Client: A tyrosine on a strand near the end of the chain stands out at this site, with leucines and charged residues close by. The target is a DUF2577 domain-containing protein from Faecalibacterium, and the binder is a nanobody.

The target sequence is: MEANSLKGLFQGLIPPGSAILQGTVTKDDPLEITAANDSKLVISGEQLIVPWHLTDYTTHADYTMGDKGELRDETYTKVDGEHQHVDSRGGDTSKVKHKHYVEKLNAYKMTLKVYNHLQKDDLVYLLSINNGKLYYVLDRVAGQVAGKDI

The starting nanobody is: QVQLVETGGGLVQAGGSLRLSCVASGGNFRILIAGWFRQAPGKERDFVAGIITGVSGTYYQDSVKGRFTISRDNAKNTVYLQMNSLKPEDTAVYYCKALVLILTPSSPLEPVWGRGTLVTVSS

A model of the two together, with the target as the first chain:
């Protein structure tokens, strides 16, 4: 267990005039972070730098279900216009509107919108730079998923 | 547990170049701050270069400024040290150190050292 010294963790690694501290998001729009060790230290605006991954961002990914992957919940196509199928004996079924079960989903070069902005009450690590002139958000302390509905 | 593995060390003539790599693996984590240190025989481990995530800031020991370049590839969890214009006094075991955030609910910060890679610069 880390005993008692964030300074000891960083000895030699960070430039002079810098420090690591914790903060709490006290407003999420516009973003305000209050330092854990000084409730009068409220950081916002141009003093506060947020890395891209702690925002709502767009990225691209492939999605591939492996051979052992499966959809957990029943997933169906939308009900569509009437159509029919040939049954197992070569006969035609009735033309009806119906839906089809989706067993697997693979997608190539899909566009993802990732909702990961900082929210009120999130805990963060901050890097103070230039004797407290600028603060960078390094990451969240808690590992919870952030954003809106998933 | 997060582990750091350095590669790229070896023997090189003065004036030559080497590129060191430090690959982090082992669980679900993020590298917040990383750096390179070196230890010559009989000496203490000295800082060489550092890089801070989220800021893209780098900084260097004065004796290596302009010759060494630190960089990182977050997708590969890898930190690099490009060493140019090498001098015999650069001979040392080079160690990677990182401050990592473990992605668990408690989100602990952990310092991690690599096992080192030997760089020998012959005159």
């Amino acid at each position: 267990m880390e005993a008692n010294s964030l300074k000891g963790l960083f000895q030699g690694l960070i430039p002079p005039g810098s420090a690591i501290l914790q903060g709490t998001v006290t407003k999420d729009d516009p973003l305000e972070i209050t330092a854990a060790n000084d409730s009068k230290l409220v950081i916002s605006g141009e003093q506060l730098i947020v890395p891209w991954h702690l925002t709502d961002y767009t990225t691209h990914a492939d999605y591939t279900m492996g051979d052992k992957g499966e959809l957990r919940d029943e997933t169906y196509t939308k009900v569509d216009g009437e159509h029919q199928h040939v049954d197992s004996r070569g006969g035609d079924t009735s033309k009806v509107k119906h839906k089809h079960y989706v067993e697997k989903l693979n997608a190539y070069k899909m566009t993802l919108k990732v909702y990961n902005h900082l929210q009120k009450d999130d805990l963060v690590y901050l890097l103070s730079i230039n004797n407290g002139k600028l603060y960078y958000v390094l990451d969240r302390v808690a590992g919870q998923v952030a954003g809106k509905d998933i | 547990q997060v582990q750091l593995v350095e590669t790229g060390g070896g023997l090189v003539q003065a004036g030559g170049s080497l590129r060191l790599s430090c690959v982090a693996s082992g669980g679900n984590f993020r590298i917040l701050i990383a750096g390179w240190f070196r230890q010559a025989p009989g000496k203490e481990r000295d800082f060489v270069a550092g890089i801070i995530t989220g800021v893209s800031g780098t900084y260097y020991q004065d004796s290596v400024k302009g010759r060494f370049t630190i960089s990182r590839d977050n997708a590969k969890n890898t930190v690099y040290l490009q060493m140019n214009s090498l001098k015999p006094e650069d001979t040392a075991v080079y160690y990677c150190k990182a401050l990592v955030l473990i992605l668990t609910p408690s989100s602990p910060l952990e310092p991690v050292w690599g096992r080192g890679t030997l760089v020998t610069v012959s005159s």

Consultant: Every structure and outcome here is computed rather than measured, with each effect drawn from a comparison of modelled interfaces. Residues are numbered sequentially along each chain, not by an antibody scheme.

Client: Rate G57M, in CDR2, for predicted binding: does it help, hurt, or do neither?

Consultant: It helps. The starting nanobody has no reliable placement on the target, whereas the variant rests M57 against the target's strand residue Y136. Glycine has no side chain to offer an aromatic ring, so the flexible, nonpolar methionine plausibly supplies a foothold. G57M becomes the current lead.

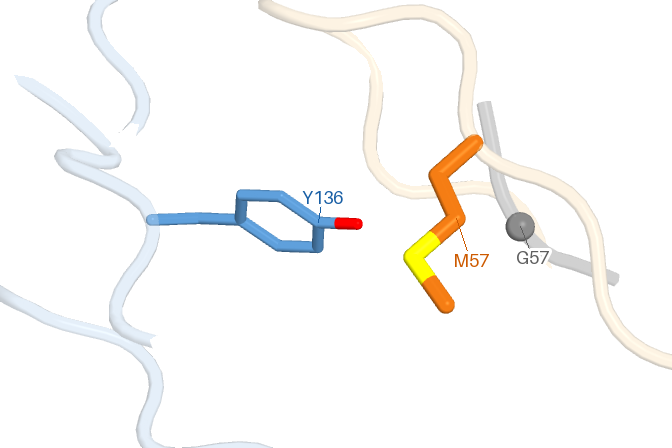
G57M beside target Y136, with the old residue in gray, the new side chain in orange and the target in blue. In every panel, a dashed line is a polar contact in that particular model; the text goes by what most predictions agree on, which may be fewer bonds.

Client: Which way does predicted affinity move with L101F/L103H, in CDR3?

Consultant: Downward. The binder's L101 lies against target Y125 and D139, while F101 keeps only D139. Neither residue at 103 makes a lasting contact. Elsewhere, binder R30 gains target H53, but binder S107 loses both its backbone hydrogen bond to Y125 and its contact with V141. A rigid ring may fit poorly at 101, though this trial cannot separate the two mutations. Both are dropped.

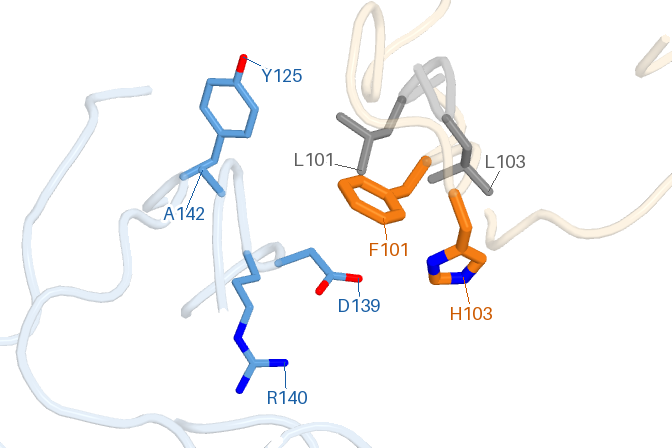
L101F/L103H with target Y125, D139, R140 and A142.

Client: Does S56G, in CDR2, disrupt the modelled association with the target?

Consultant: No, association is predicted to improve. Neither serine nor glycine holds a consistent contact with the target, so the contacts don't explain the gain. Glycine allows backbone angles that other residues resist, and it might let the loop settle more easily beside the binder's M57. The current lead is now S56G/G57M.

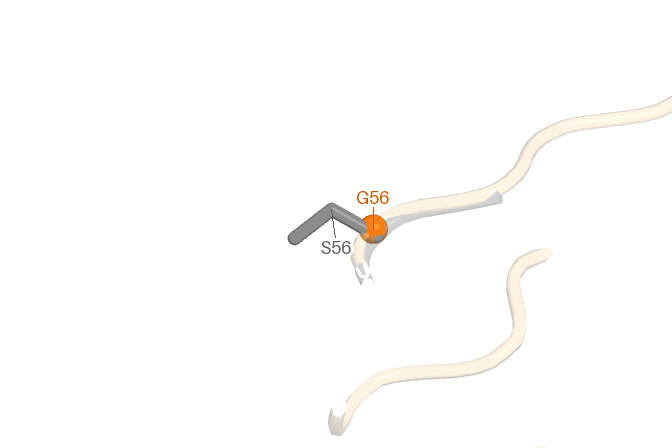
S56G, with no target residue near enough to be drawn.

Client: What's the binding verdict on I52F, also in CDR2?

Consultant: Unfavorable: much weaker predicted binding. The binder's I52 sits against target L127 and Y136. F52 keeps L127 but trades Y136 for P15, and binder M57 loses Y136 too. A new backbone hydrogen bond from binder V55 to Y136 and a contact between binder Y59 and target I14 do not compensate. The larger ring seems to upset the nonpolar packing around Y136, so I52 stays.

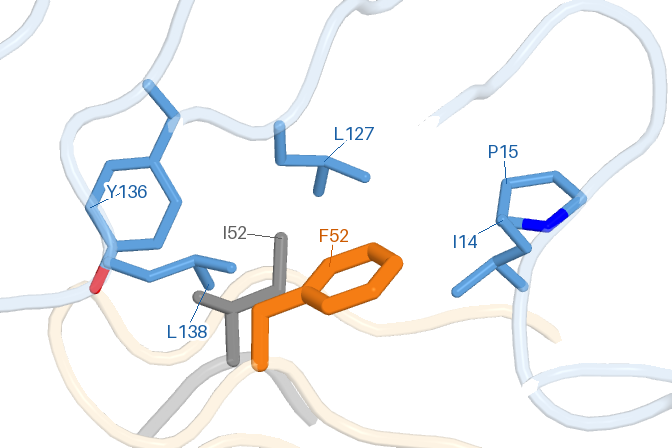
I52F with target I14, P15, L127, Y136 and L138.

Client: Is the CDR3 variant L101M/S106P predicted to bind more strongly?

Consultant: Yes, it appears stronger in the prediction. M101 keeps leucine's contacts with target Y125 and D139 and adds R140 and V141. Position 106 only grazes target V141, as serine or proline, and binder Y59 picks up target L13. The unbranched methionine may reach farther along the strand, while proline may stiffen the loop, but neither can take the credit alone. Both join the current lead.

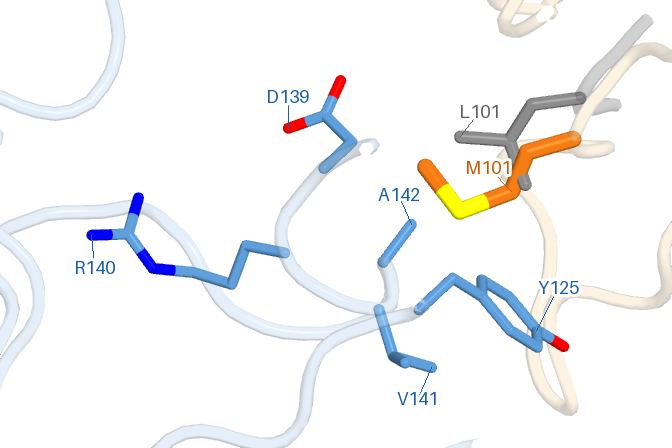
L101M with target Y125, D139, R140, V141 and A142.

Client: How does L99Y, in CDR3, rate: helpful, harmful or neutral?

Consultant: Neutral, as modelled. L99 contacts F10 in a target helix, whereas Y99 meets target L13 and I20. The binder's L32, I33 and F37 gain target D139, I20 and Q11 respectively, while its Y59 loses L13 and its P111 loses L9. This looks like a redistribution of contacts with no net benefit, and the current lead keeps L99.

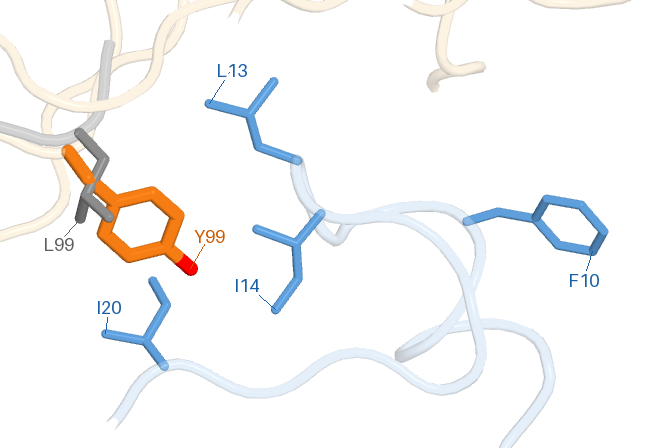
L99Y with target F10, L13, I14 and I20.

Client: In which direction does T104S, in CDR3, move the computed affinity?

Consultant: Nowhere; it stays about level. Neither side chain engages the target consistently. Around it, binder M101 gains target A142 and binder P106 gains A142 and G143, while the backbone hydrogen bond from binder S107 to target Y125 disappears. Those shifts may offset each other, so losing that bond does not always carry a net cost. T104 is retained.

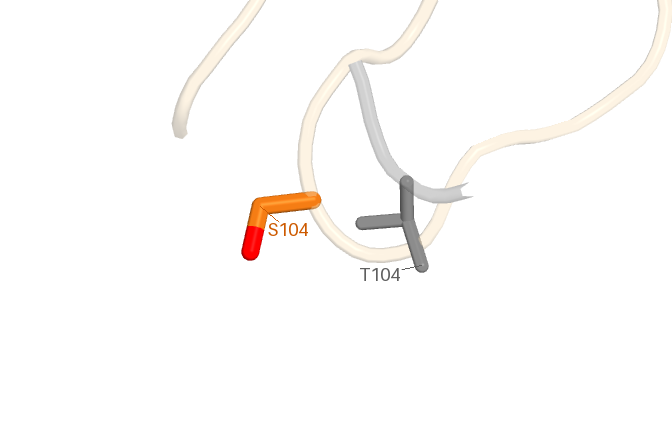
T104S, with the old binder laid onto the new pose and no target residue close enough to draw.

Client: Does P106I, in the same loop, disrupt association?

Consultant: No, predicted association is essentially unaffected. P106 only brushes target V141, and I106 makes similarly faint contact with V141 and Y125. The position seems peripheral, and proline's rigid ring is apparently not essential there. The current lead keeps P106.

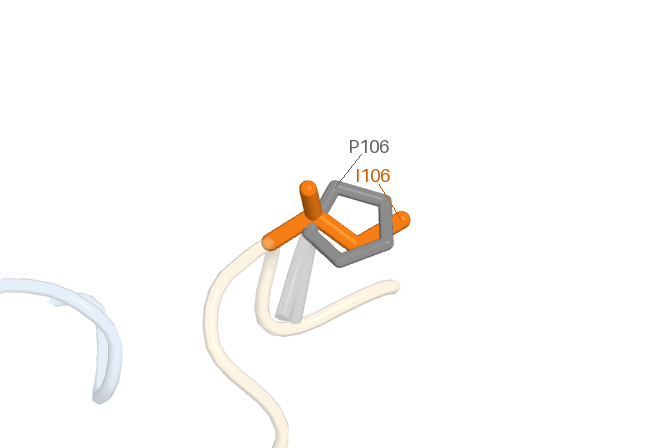
P106I, with no target residue near enough to be shown.

Client: What's the verdict on M57F/P108W, spanning CDR2 and CDR3?

Consultant: Unfavorable: binding is expected to weaken. F57 still lies against target Y136, as methionine does, and W108 only skims target Y125, as proline does. The added bulk brings no new partner, and binder S107 loses its backbone hydrogen bond to Y125. Replacing the neighboring proline could alter that stretch of backbone, but either mutation may be responsible for the decline. Neither is kept.

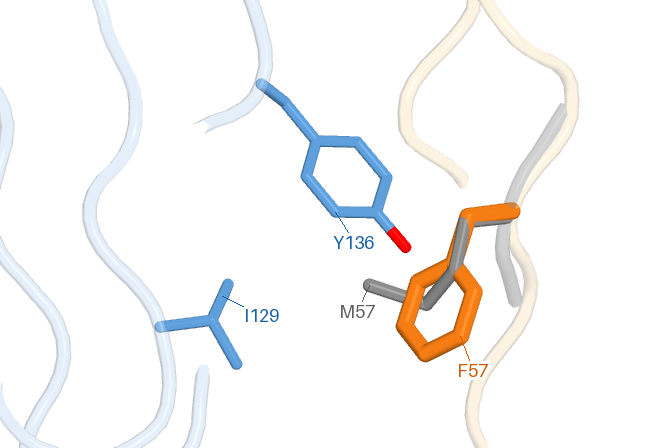
M57F with target I129 and Y136.

Client: Is P111A, late in CDR3, predicted to bind the target more strongly?

Consultant: No, it appears comparable. Both proline and alanine rest against L9 in the target's helix. A small nonpolar surface seems sufficient for that contact, even without proline's constraint on the backbone. The current lead is unchanged.

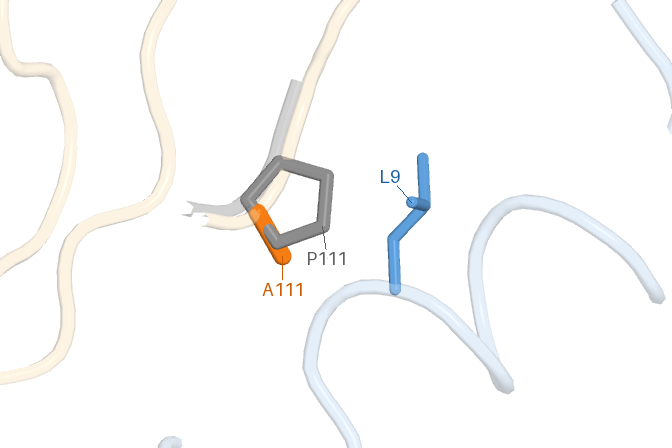
P111A beside target L9.

Client: Rate L103F, in CDR3: does it help, hurt, or make no difference?

Consultant: It makes no real difference to predicted binding. In the current lead, L103 contacts A142 in a target loop. F103 does the same, and binder M101 also reaches A142. Alanine offers little surface to cover, which may be why a larger ring earns nothing. L103 stays.

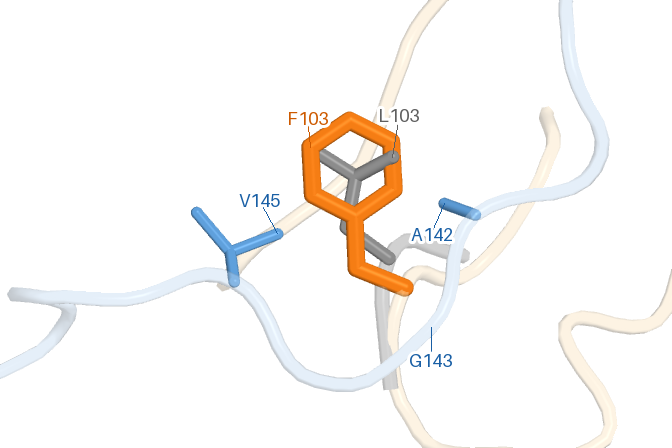
L103F with target A142, G143 and V145.

Client: Where does the expected affinity go with P111I?

Consultant: It stays put. Isoleucine preserves this CDR3 position's contact with target L9 and extends to the adjacent F10. Both are chemically suitable partners, yet the extra contact brings no clear gain. With proline, alanine and isoleucine performing alike, the position appears tolerant of different nonpolar shapes. P111 remains.

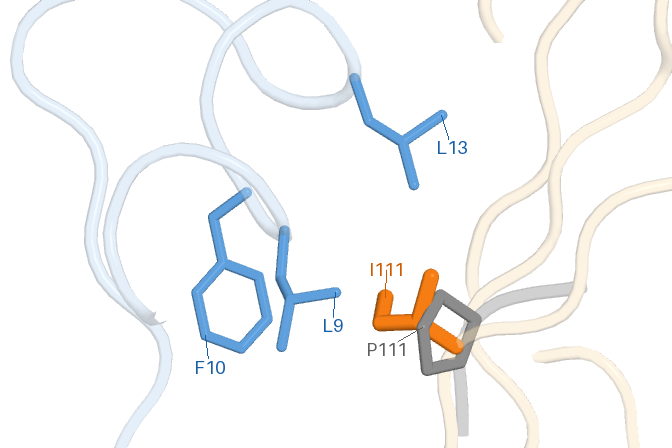
P111I with target L9, F10 and L13.

Client: Does M57I, back in CDR2, disrupt the binder's association with the target?

Consultant: No, the modelled association holds steady. Isoleucine meets target Y136 just as methionine does, despite being shorter and branched near the backbone. That suggests the tyrosine needs a nonpolar partner and has no special requirement for sulfur. The current lead keeps M57.

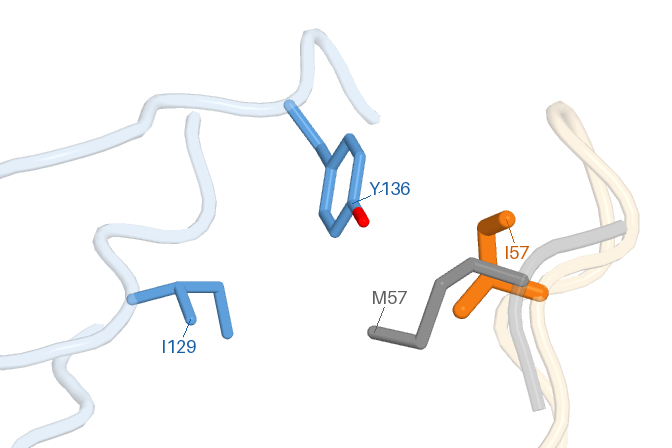
M57I with target I129 and Y136.

Client: What's the binding verdict on G54D/L109D, in CDR2 and CDR3?

Consultant: Unfavorable: far weaker predicted binding, with no dependable placement on the target. In the current lead, G54 lightly touches target P51 and H53, while L109 lies against target F10 and Y125. Aspartate at 109 would put a charge against two aromatic rings, where shedding water is costly. At 54 it would add charge and restrict the backbone. Either could do the damage, and without a trustworthy structure these remain inferences. Both are discarded.

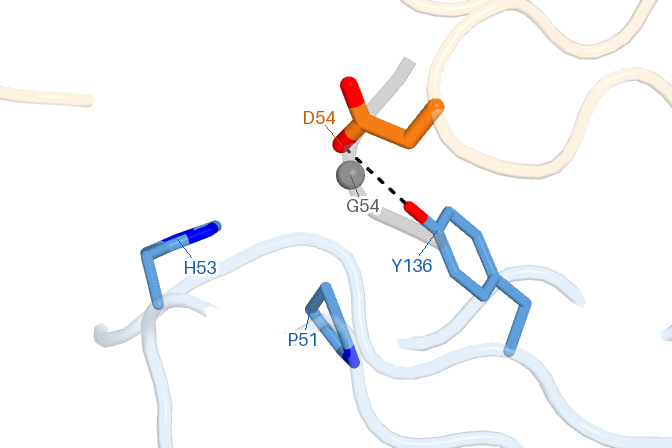
G54D with target P51, H53 and Y136.

Client: Is K97I, at the base of CDR3, predicted to bind more tightly?

Consultant: No, it looks much the same. K97 donates a hydrogen bond to the backbone of target L9 and leans on L13. Isoleucine cannot form that bond, but it keeps L13 and adds target F10. Nonpolar packing may be replacing a polar interaction of similar worth. K97 is retained.

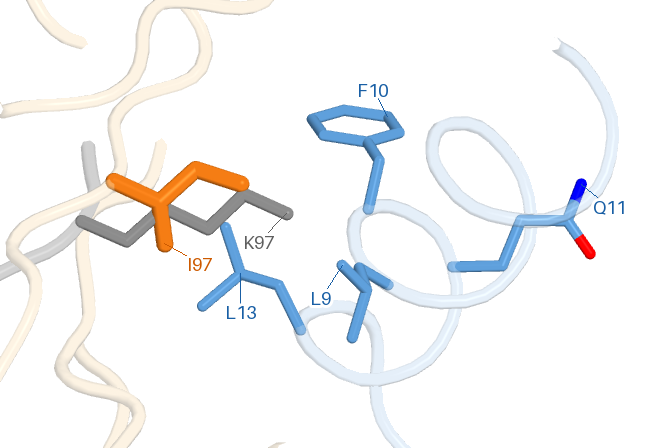
K97I with target L9, F10, Q11 and L13.

Client: Would you rate S107A, in CDR3, as helpful, harmful or neutral?

Consultant: Neutral, by prediction. S107 forms hydrogen bonds to target Y125 through its own backbone and to the backbone of target A142 through its side chain. Alanine keeps the first and exchanges the second for packing against V141 and A142, while binder M101 also gains A142. The hydroxyl therefore seems replaceable, but the current lead keeps S107.

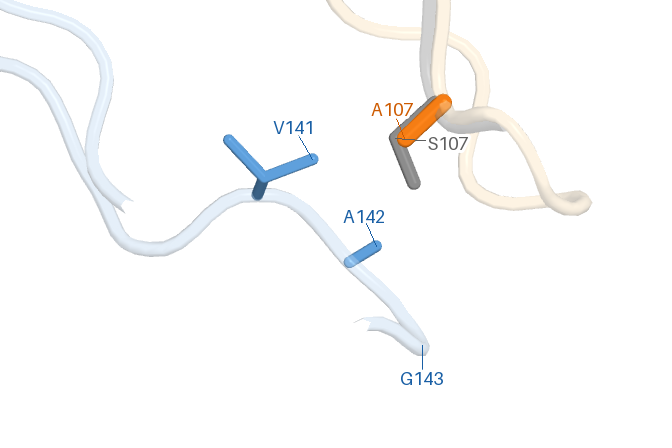
S107A with target V141, A142 and G143.

Client: Which way does modelled affinity move with M57L, in CDR2?

Consultant: Neither way, to any real extent. L57 maintains the contact with target Y136, although binder I52 loses its own contact with that ring. Methionine, isoleucine and leucine all serve about equally, which points to a general fit for medium-sized nonpolar side chains. M57 stays.

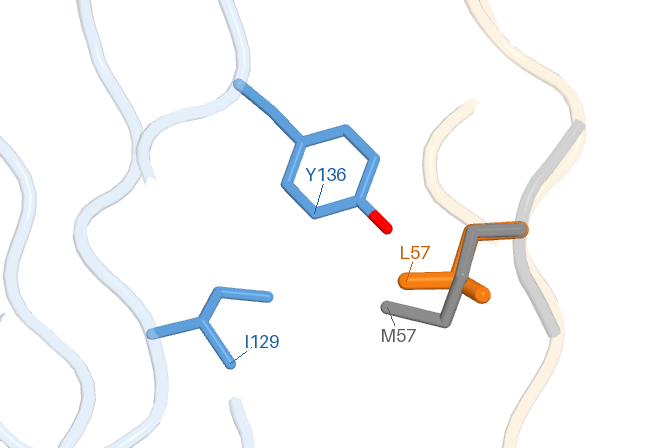
M57L with target I129 and Y136.

Client: Which design comes out best overall?

Consultant: The one carrying S56G/G57M/L101M/S106P. It is predicted to bind far better than the starting nanobody, although confidence in its modelled interface is only moderate.

Its sequence is: QVQLVETGGGLVQAGGSLRLSCVASGGNFRILIAGWFRQAPGKERDFVAGIITGVGMTYYQDSVKGRFTISRDNAKNTVYLQMNSLKPEDTAVYYCKALVMILTPPSPLEPVWGRGTLVTVSS

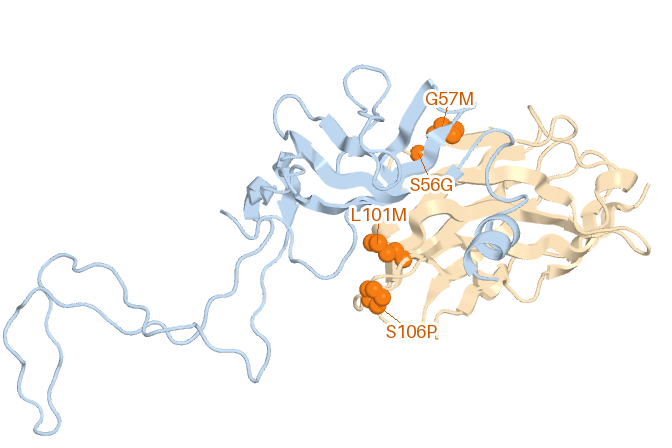
The whole final complex, with the target in pale blue, the binder in pale orange and the side chains that differ from the start as orange spheres.

Client: What does this target want from a binder?

Consultant: The predictions favor mostly nonpolar coverage of three areas. Around target Y136, they favor binder I52 and V55 with methionine, isoleucine or leucine at 57, and glycine at 56. Along target L9, F10 and L13, the binder presents I33, F37, Y59, K97, L99, L109 and P111, with room for variation at 97, 99 and 111. Across target Y125 and D139 through G143, they favor a flexible methionine at 101, though its gain is seen only together with S106P. Binder L109 links those last two areas.

Polar contacts complete the modelled interface. Binder R30 forms a salt bridge with target D139, and binder Y59, K97 and S107 form hydrogen bonds, although the side chains at 97 and 107 can be exchanged for nonpolar ones.

The predictions argue most directly against phenylalanine at 52. They also strongly disfavor the paired aspartates of G54D/L109D, and they disfavor the ring-bearing pairs L101F/L103H and M57F/P108W. Extra bulk at 103, 106 or 111 brings no expected gain, so side chains that fit the existing surface appear to matter more than larger ones.